Designing a nanobody against a bacterial HEAT repeat protein

The target is a bacterial HEAT repeat domain-containing protein, or possibly one domain of it. The binding site lies across its helices and mixes small and aliphatic residues with charged ones.

Target sequence: MFRTTSHDSALEKEEVLYRQLGSLDAEQVAVALLELSRGDVNLERAAATCLQYLNDEDRCVRQCAVNSLTVLARRGAPLDLRATIYTLQRISMNGDDLNGSIPDALVVLQGIHLSRERWVQPLQDDYA

Starting nanobody (VHH): QVQLVESGGGLVQAGGSLRLSCAASGSTFNIEFIGWYRQAPGKQRELVAVISSDGSTGYADSVEGRSTISSDNAKNTVYLQLSSLKPEDTAVYYCNAVKIVDEDGDDFSVYWGQGTQVTVSS

Backbone model:
């Protein structure tokens, strides 16, 4: 009797967003991606999902996927930032920077990547 | 709004040095990163160096050991010192800034300067 909590409500809201991603309306898919990136959700699943939408046929969906990835990266989602940066660079080289969204995302992701590499444990050189 | 103005570019011989400046004005609070990028003709824009609001710095492999990024917060200016310049360093150099635009950090604005040309003769 101790489970009528906000945790259960958050799980229900998260699953509503994943159902909305199945919509045939590209605007609903784009909104759901943004809401997913900001919601009380599983960050690993959300990031993997947004990566899949980088190849969507709808340009607004691709743009929102890029923007959602930068939000999730700042939130600490477990992204392979090197691979993500490479993927976005490749998409931009193939002719569509999504109206500046990819260059902007690259700036943010490269900044986050640098910051996180500096937070790793120091090298073991103290016996010198 | 943030305005960024680069200066310090020019023509230099290989092996020479340049100091690029990026002066920021406008609403400069909550800037998280300021970075330098470059774009050579026919190539994609690439990161050169970045400095974060906590003073941490990072450098691309192509310029590591030959560049230093620094800031003068009293002047709202970020500098990129380039040394041991090579002809492949020839590019337009752009400053950018990433500003956090909401309380939770979920939203960003990215600002770019207009660029300054660096030309390294062989």
């Amino acid at each position: 009797m101790f489970r009528t909590t906000s945790h259960d409500s958050a799980l229900e809201k998260e699953e509503v967003l994943y159902r909305q991603l199945g919509s045939l309306d590209a605007e609903q898919v784009a909104v759901a991606l943004l809401e997913l990136s900001r919601g009380d959700v599983n960050l690993e699943r959300a990031a993997a999902t947004c990566l899949q939408y980088l190849n969507d046929e709808d340009r607004c969906v691709r743009q929102c996927a890029v923007n959602s990835l930068t939000v999730l990266a700042r939130r600490g989602a477990p992204l392979d930032l090197r691979a993500t940066i490479y993927t976005l660079q490749r998409i931009s080289m193939n002719g569509d920077d999504l109206n500046g969204s990819i260059p902007d995302a690259l700036v943010v992701l490269q900044g986050i990547h640098l910051s996180r590499e500096r937070w790793v444990q120091p090298l073991q050189d103290d016996y010198a | 709004q943030v305005q960024l103005v680069e200066s310090g570019g020019g023509l230099v011989q290989a092996g020479g040095s340049l100091r690029l400046s990026c002066a920021a004005s406008g609403s400069t609070f909550n800037i998280e990163f300021i970075g330098w990028y470059r774009q050579a003709p026919g190539k994609q824009r690439e990161l050169v160096a970045v400095i974060s609001s906590d003073g941490s710095t990072g450098y691309a492999d192509s310029v590591e050991g030959r560049s230093t990024i620094s800031s003068d917060n009293a002047k709202n200016t970020v500098y990129l010192q380039l040394s041991s310049l090579k002809p492949e360093d020839t590019a337009v150099y752009y400053c950018n800034a990433v500003k956090i635009v909401d309380e939770d950090g979920d939203d960003f604005s990215v600002y770019w300067g207009q660029g300054t040309q660096v030309t390294v003769s062989s």

Numbering is sequential along each chain and follows no antibody scheme. All structures were predicted, and the outcomes were computed from them rather than measured.

The starting nanobody used all three CDRs and part of its framework, with several side chains gathered around target Val107 and Arg74. Every mutation below was made in the nanobody and compared with the template, meaning the best design up to that step.

Step 1. F33N was disfavored by the calculation. Phe33 in CDR1 had rested against target Gly111 and Ile112, and with asparagine the complex could not be modelled reliably. Glycine leaves a flat patch on a helix, which a short polar amide probably covered poorly. The starting design remained the template.

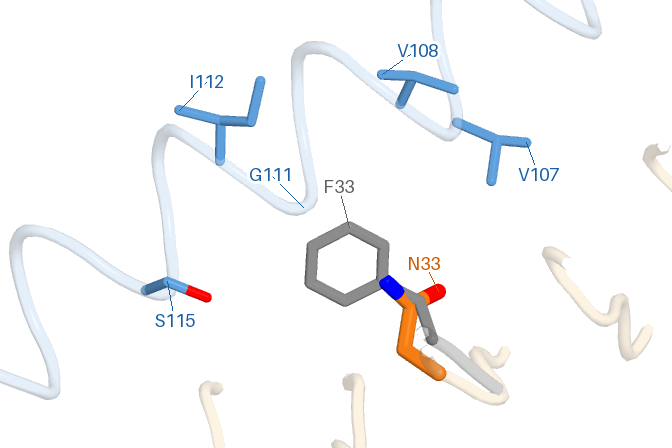
F33N near target Gly111 and Ile112, with the old side chain in gray, the new one in orange and target residues in blue. These views use one predicted model apiece and draw its polar contacts as dashes; a bond that most other predictions lack is treated as absent in the text.

Step 2. T57L and I100V together left the modelled interface about as good as before. In CDR2, position 57 swapped a backbone hydrogen bond with target Arg118 for one with Trp119. In CDR3, Val100 only grazed target Arg74, which Ile100 had packed against. The nanobody shifted, and neither mutation was kept.

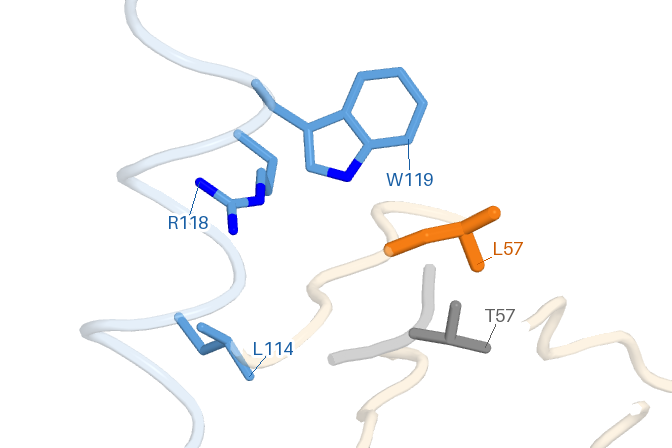
T57L beside target Leu114, Arg118 and Trp119.

Step 3. I100V alone made no real difference to the calculation. Removing one methyl group again loosened the contact with target Arg74 and moved the pose, suggesting that this packing contributed little. The template kept Ile100.

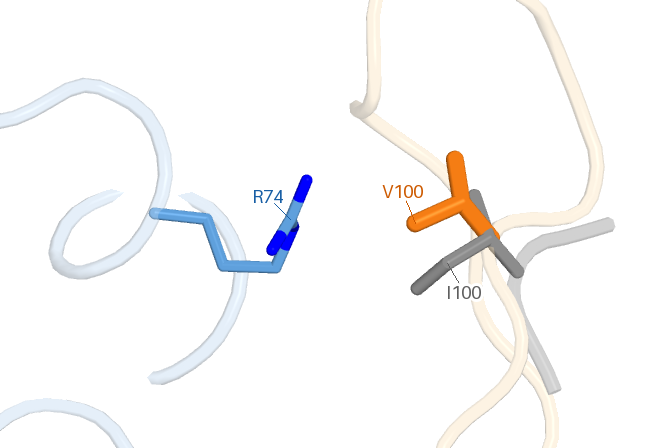
I100V next to target Arg74.

Step 4. With F108Y, the modelled interface improved. The CDR3 ring lay against target Thr70, Arg74 and Val108 both before and after, although the pose shifted. A hydroxyl may suit this partly polar pocket, but no new contact explained the gain. Tyr108 entered the template.

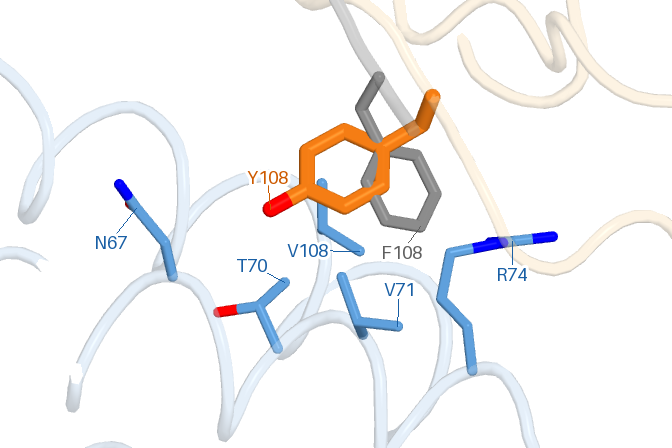
F108Y among target Thr70, Arg74 and Val108.

Step 5. The calculation strongly disfavored V110N. Val110 in CDR3 had packed against target Asp104, and the variant yielded no trustworthy binding mode. Asparagine is similar in size but polar, so the position probably needed a nonpolar surface despite its acidic neighbor. Val110 stayed.

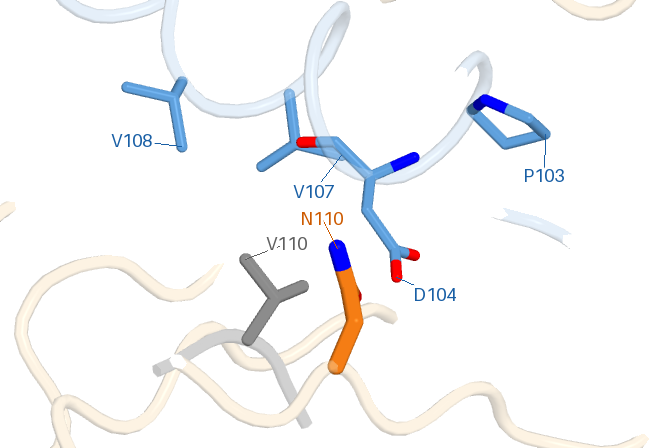
V110N near target Asp104 and Val107.

Step 6. When E32Y and S56Y were combined, the modelled interface deteriorated. Glu32 in CDR1 had formed a salt bridge with target Arg74, whereas tyrosine merely lay against it. Tyr56 in CDR2 reached target Trp119, where serine had no stable contact. As the pose moved, binder Tyr37 and Asn96 left target Val107, and binder Asp106 stopped packing against target Arg75. Losing the charge pair was a plausible cost, though the mutations were not separated. Both were dropped.

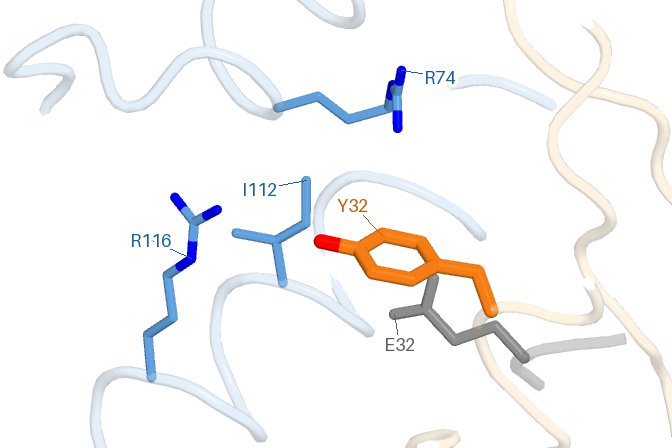
E32Y with target Arg74, Ile112 and Arg116.

Step 7. D106Y was favored by the calculation. Asp106 in CDR3 had made a salt bridge with target Arg75. Tyrosine instead packed against target Arg38 and Val71 and hydrogen-bonded to the Arg38 backbone. Binder Tyr108 traded its contact with target Arg74 for one with Asp104, while binder Tyr37 and Asn96 loosened from target Val107. Covering a new patch with a ring apparently outweighed the lost charge pair. Tyr106 was carried forward.

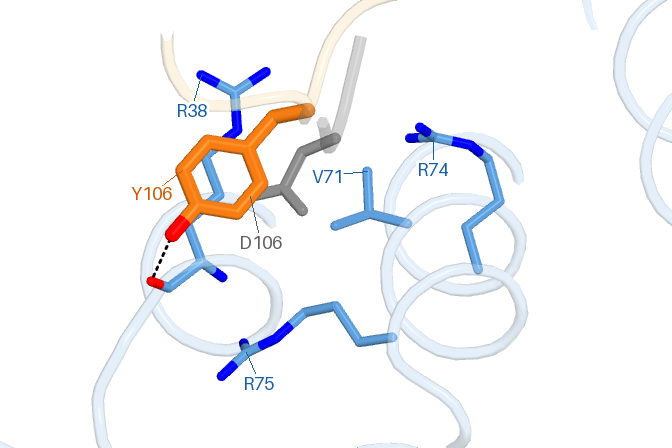
D106Y with target Arg38, Val71, Arg74 and Arg75, the old binder laid onto the new pose.

Step 8. Y59H with G105S made the modelled interface deteriorate sharply. Position 59 in CDR2 only brushed target Leu114 with either residue. Gly105 in CDR3 had hydrogen-bonded through its backbone to target Arg74, but serine lost that bond and only skimmed Arg38 and Val71. In the shifted pose, binder Tyr106 left target Arg38 for Arg75, and binder Tyr108 left target Asp104. Glycine allows backbone angles that other residues resist, so the loop may have depended on it, although Y59H could have contributed. The template was unchanged.

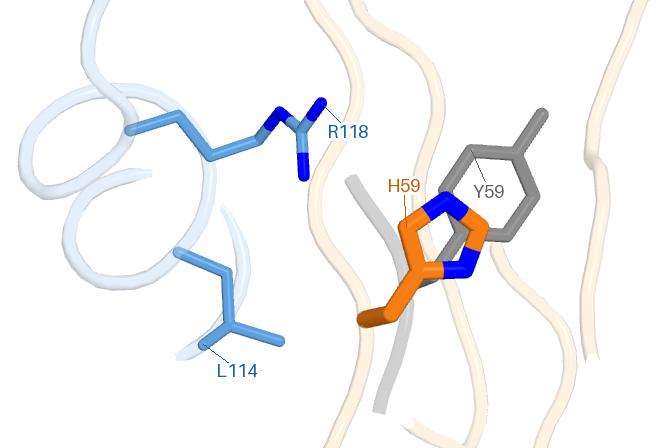
Y59H near target Leu114 and Arg118.

Step 9. The pair E32D and N96S was heavily disfavored by the calculation. Asp32 kept the salt bridge to target Arg74, and Ser96 in CDR3 packed more closely on target Val107 than asparagine had. However, binder Phe33 moved from target Ile112 to Val107 and Val108, binder Val50 left target Gly111, and binder Tyr106 lost its hydrogen bond to target Arg38. The shorter acid may have held its salt bridge at the expense of packing elsewhere, but it was not tested alone. Neither mutation was retained.

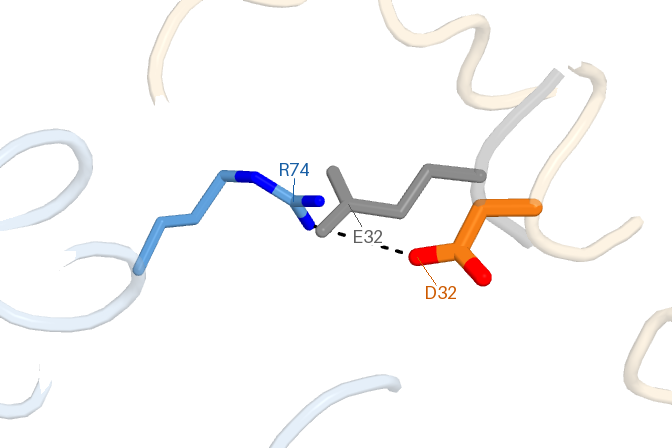
E32D facing target Arg74.

Step 10. After E32S and G105L, the modelled interface deteriorated badly. Ser32 found no lasting partner, and Leu105 made its backbone hydrogen bond with target Arg38 instead of Arg74. The pose changed, separating binder Leu47, Val50 and Ile100 from target Leu114, Gly111 and Arg74, respectively. New packing on target Val107 and Arg74 did not compensate. Two polar links to Arg74 had gone at once, so the loss could not be assigned to either. Glu32 and Gly105 stayed.

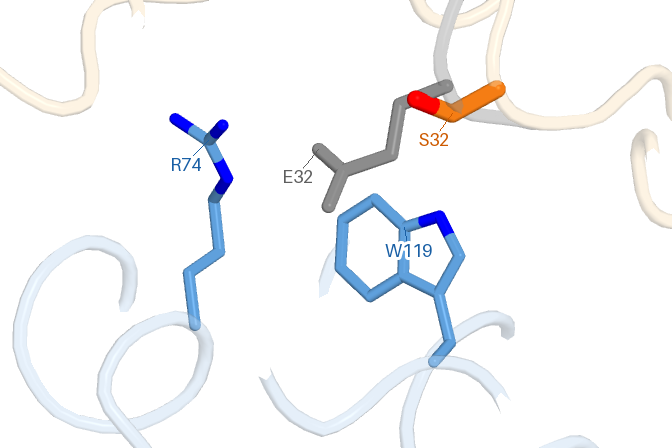
E32S with target Arg74 and Trp119.

Step 11. The calculation favored F33M together with S52R. Met33 still covered target Gly111 but gave up Ile112. In CDR2, Arg52 packed against target Ser115, which serine had hardly reached. Methionine preserved the nonpolar character that asparagine had lacked at position 33, and arginine offered more reach, but either or both could have produced the gain. Both joined the template.

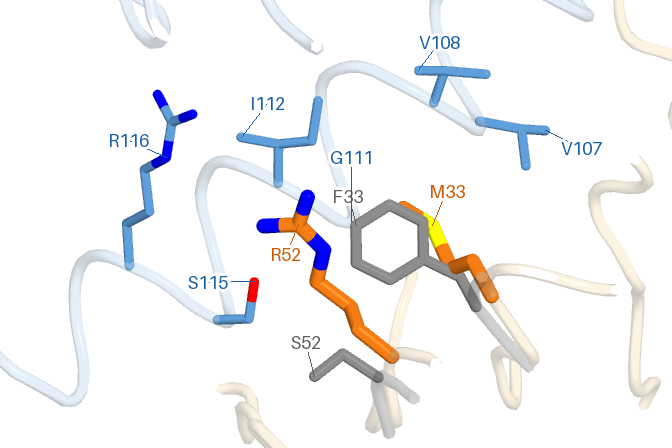
F33M and S52R around target Gly111, Ile112 and Ser115.

Step 12. R52T plus T57Y was neither favored nor disfavored. Thr52 kept only slight contact with target Ser115. Tyr57 replaced a hydrogen bond to target Arg118 with packing on Trp119 and a hydrogen bond to its backbone. A gain may have offset a loss, or both positions may simply have been tolerant. Arg52 and Thr57 remained.

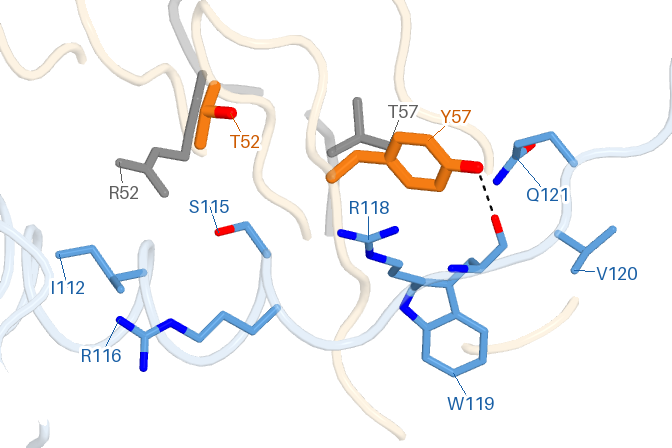
T57Y and R52T near target Ser115, Arg118 and Trp119.

Step 13. Y106F had little effect on the quality of the modelled interface. Phenylalanine still packed against target Arg38 and Val71 but could not hydrogen-bond to the Arg38 backbone. Its own backbone bonded to target Arg74, and binder Asp61 gained a salt bridge with target Arg118. The ring therefore seemed more important than the hydroxyl, though the new bonds may have masked a cost. The template kept Tyr106.

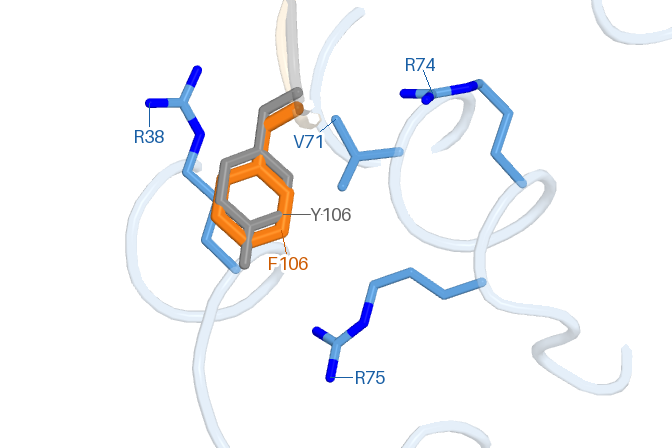
Y106F among target Arg38, Val71, Arg74 and Arg75.

Step 14. With V50K, the modelled interface deteriorated severely. Val50 in CDR2 had sat against target Gly111 and Leu114, and the lysine variant could not be placed with any certainty. A long, charged side chain probably found neither room nor a partner on that nonpolar patch. The mutation was discarded.

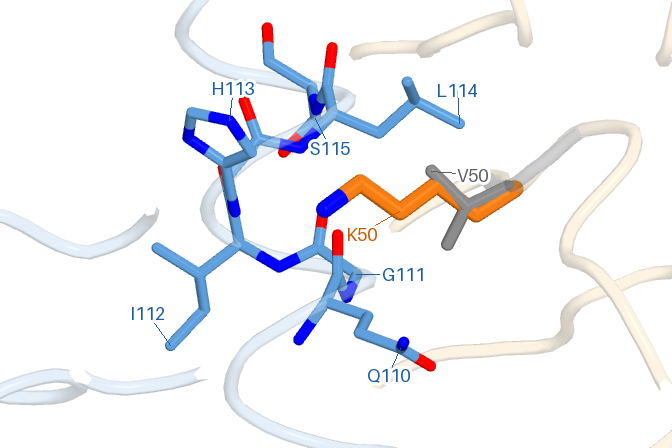
V50K near target Gly111 and Leu114, the variant laid onto the earlier design's pose.

Step 15. V50G was disfavored by the calculation. Glycine lost the contact with target Gly111 and scarcely reached Leu114, and a new hydrogen bond from binder Tyr108 to target Thr70 did not make up for it. Leaving a gap here was apparently costly, though less so than introducing lysine. Val50 was retained.

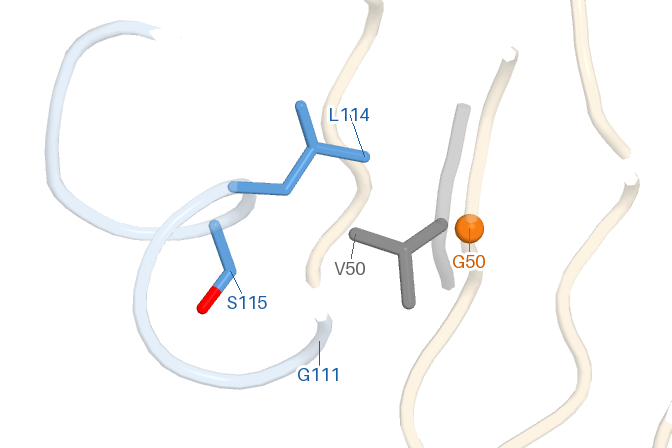
V50G opposite target Gly111, Leu114 and Ser115.

Step 16. Y108W and V110Y together were strongly disfavored. Trp108 kept target Thr70 and Val108 and picked up Arg74, but lost the packing on Asp104 and a hydrogen bond to the Ala105 backbone that Tyr108 had made in this template. Tyr110 added target Val108 to its contacts with Asp104 and Val107. Elsewhere, binder Val50 left target Leu114, and binder Val98 left target Val108. Two enlarged side chains may have crowded their neighbors away from the helix. Neither was kept.

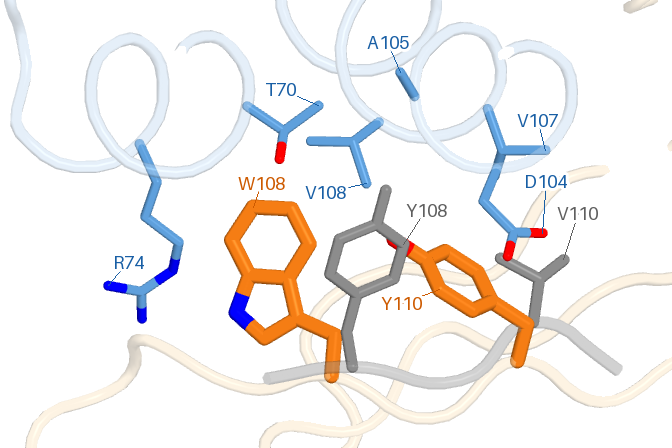
Y108W and V110Y with target Thr70, Arg74, Asp104, Ala105, Val107 and Val108.

Step 17. Combining V50I with Y106Q caused a large deterioration in the modelled interface. Ile50 kept target Gly111 and Leu114 and added Ser115. Gln106 still lay against target Arg38 and Val71 but lacked the hydrogen bond to the Arg38 backbone. Phenylalanine had done without that bond, so the missing ring was a more likely cause, although the extra bulk at position 50 could also have hurt. The template stood.

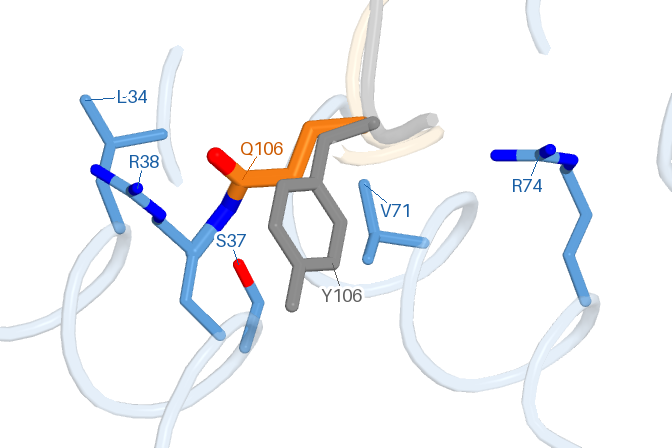
Y106Q near target Arg38, Val71 and Arg74.

Step 18. The calculation was essentially indifferent to Y59F with N96S. Position 59 remained in marginal contact with target Leu114 and Arg118, as did position 96 with target Val107. This tolerance pointed toward E32D as the main problem in step 9, though the template had since changed. Neither mutation was adopted.

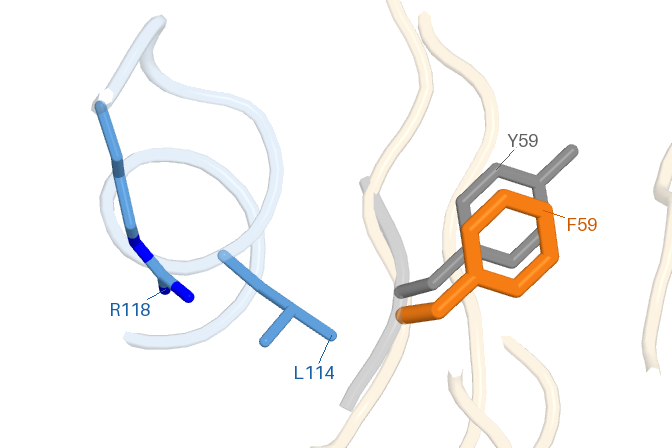
Y59F beside target Leu114 and Arg118.

The best design overall came from step 11 and carried F33M, S52R, D106Y and F108Y. The calculation favored it over the start by a wide margin, and its interface was predicted with confidence.

Final nanobody: QVQLVESGGGLVQAGGSLRLSCAASGSTFNIEMIGWYRQAPGKQRELVAVIRSDGSTGYADSVEGRSTISSDNAKNTVYLQLSSLKPEDTAVYYCNAVKIVDEDGYDYSVYWGQGTQVTVSS

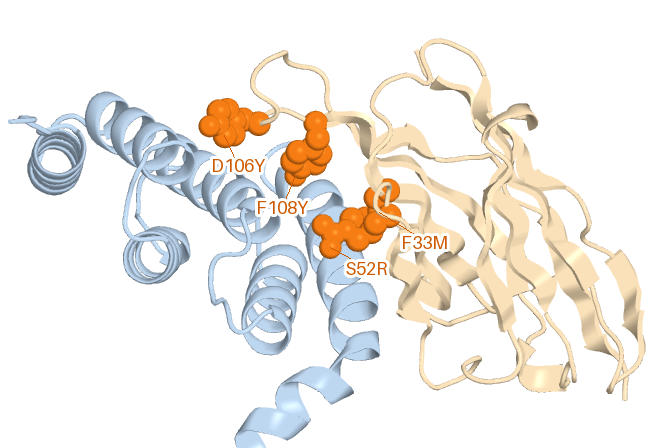
The final complex, with the target in pale blue, the nanobody in pale orange and side chains that differ from the start as orange spheres.

Against this target, the predictions favored nonpolar cover along the helix running from Asp104 to Ser115. Binder Met33 and Val50 covered target Gly111, with Val50 and framework Leu47 also meeting Leu114. Binder Val98, Val110 and framework Trp112 covered target Val107 and Val108 between them, while framework Tyr37 hydrogen-bonded to target Gln110.

In CDR3, the calculation preferred tyrosine at 108, over target Thr70, Asp104 and Val108, and either tyrosine or phenylalanine at 106, against target Arg38 and Val71. Binder Asp107 also paired with Arg38. Target Arg74 appeared best served by binder Glu32 and the Gly105 backbone, although those positions were only changed in double mutants. Binder positions 52, 57, 59, 96 and 100 seemed to allow more freedom.

The predictions argued against asparagine at binder position 33 or 110, and against lysine or glycine at 50. With less certainty, they also argued against replacing Glu32 or Gly105, removing the ring at 106, or enlarging 108 and 110 together.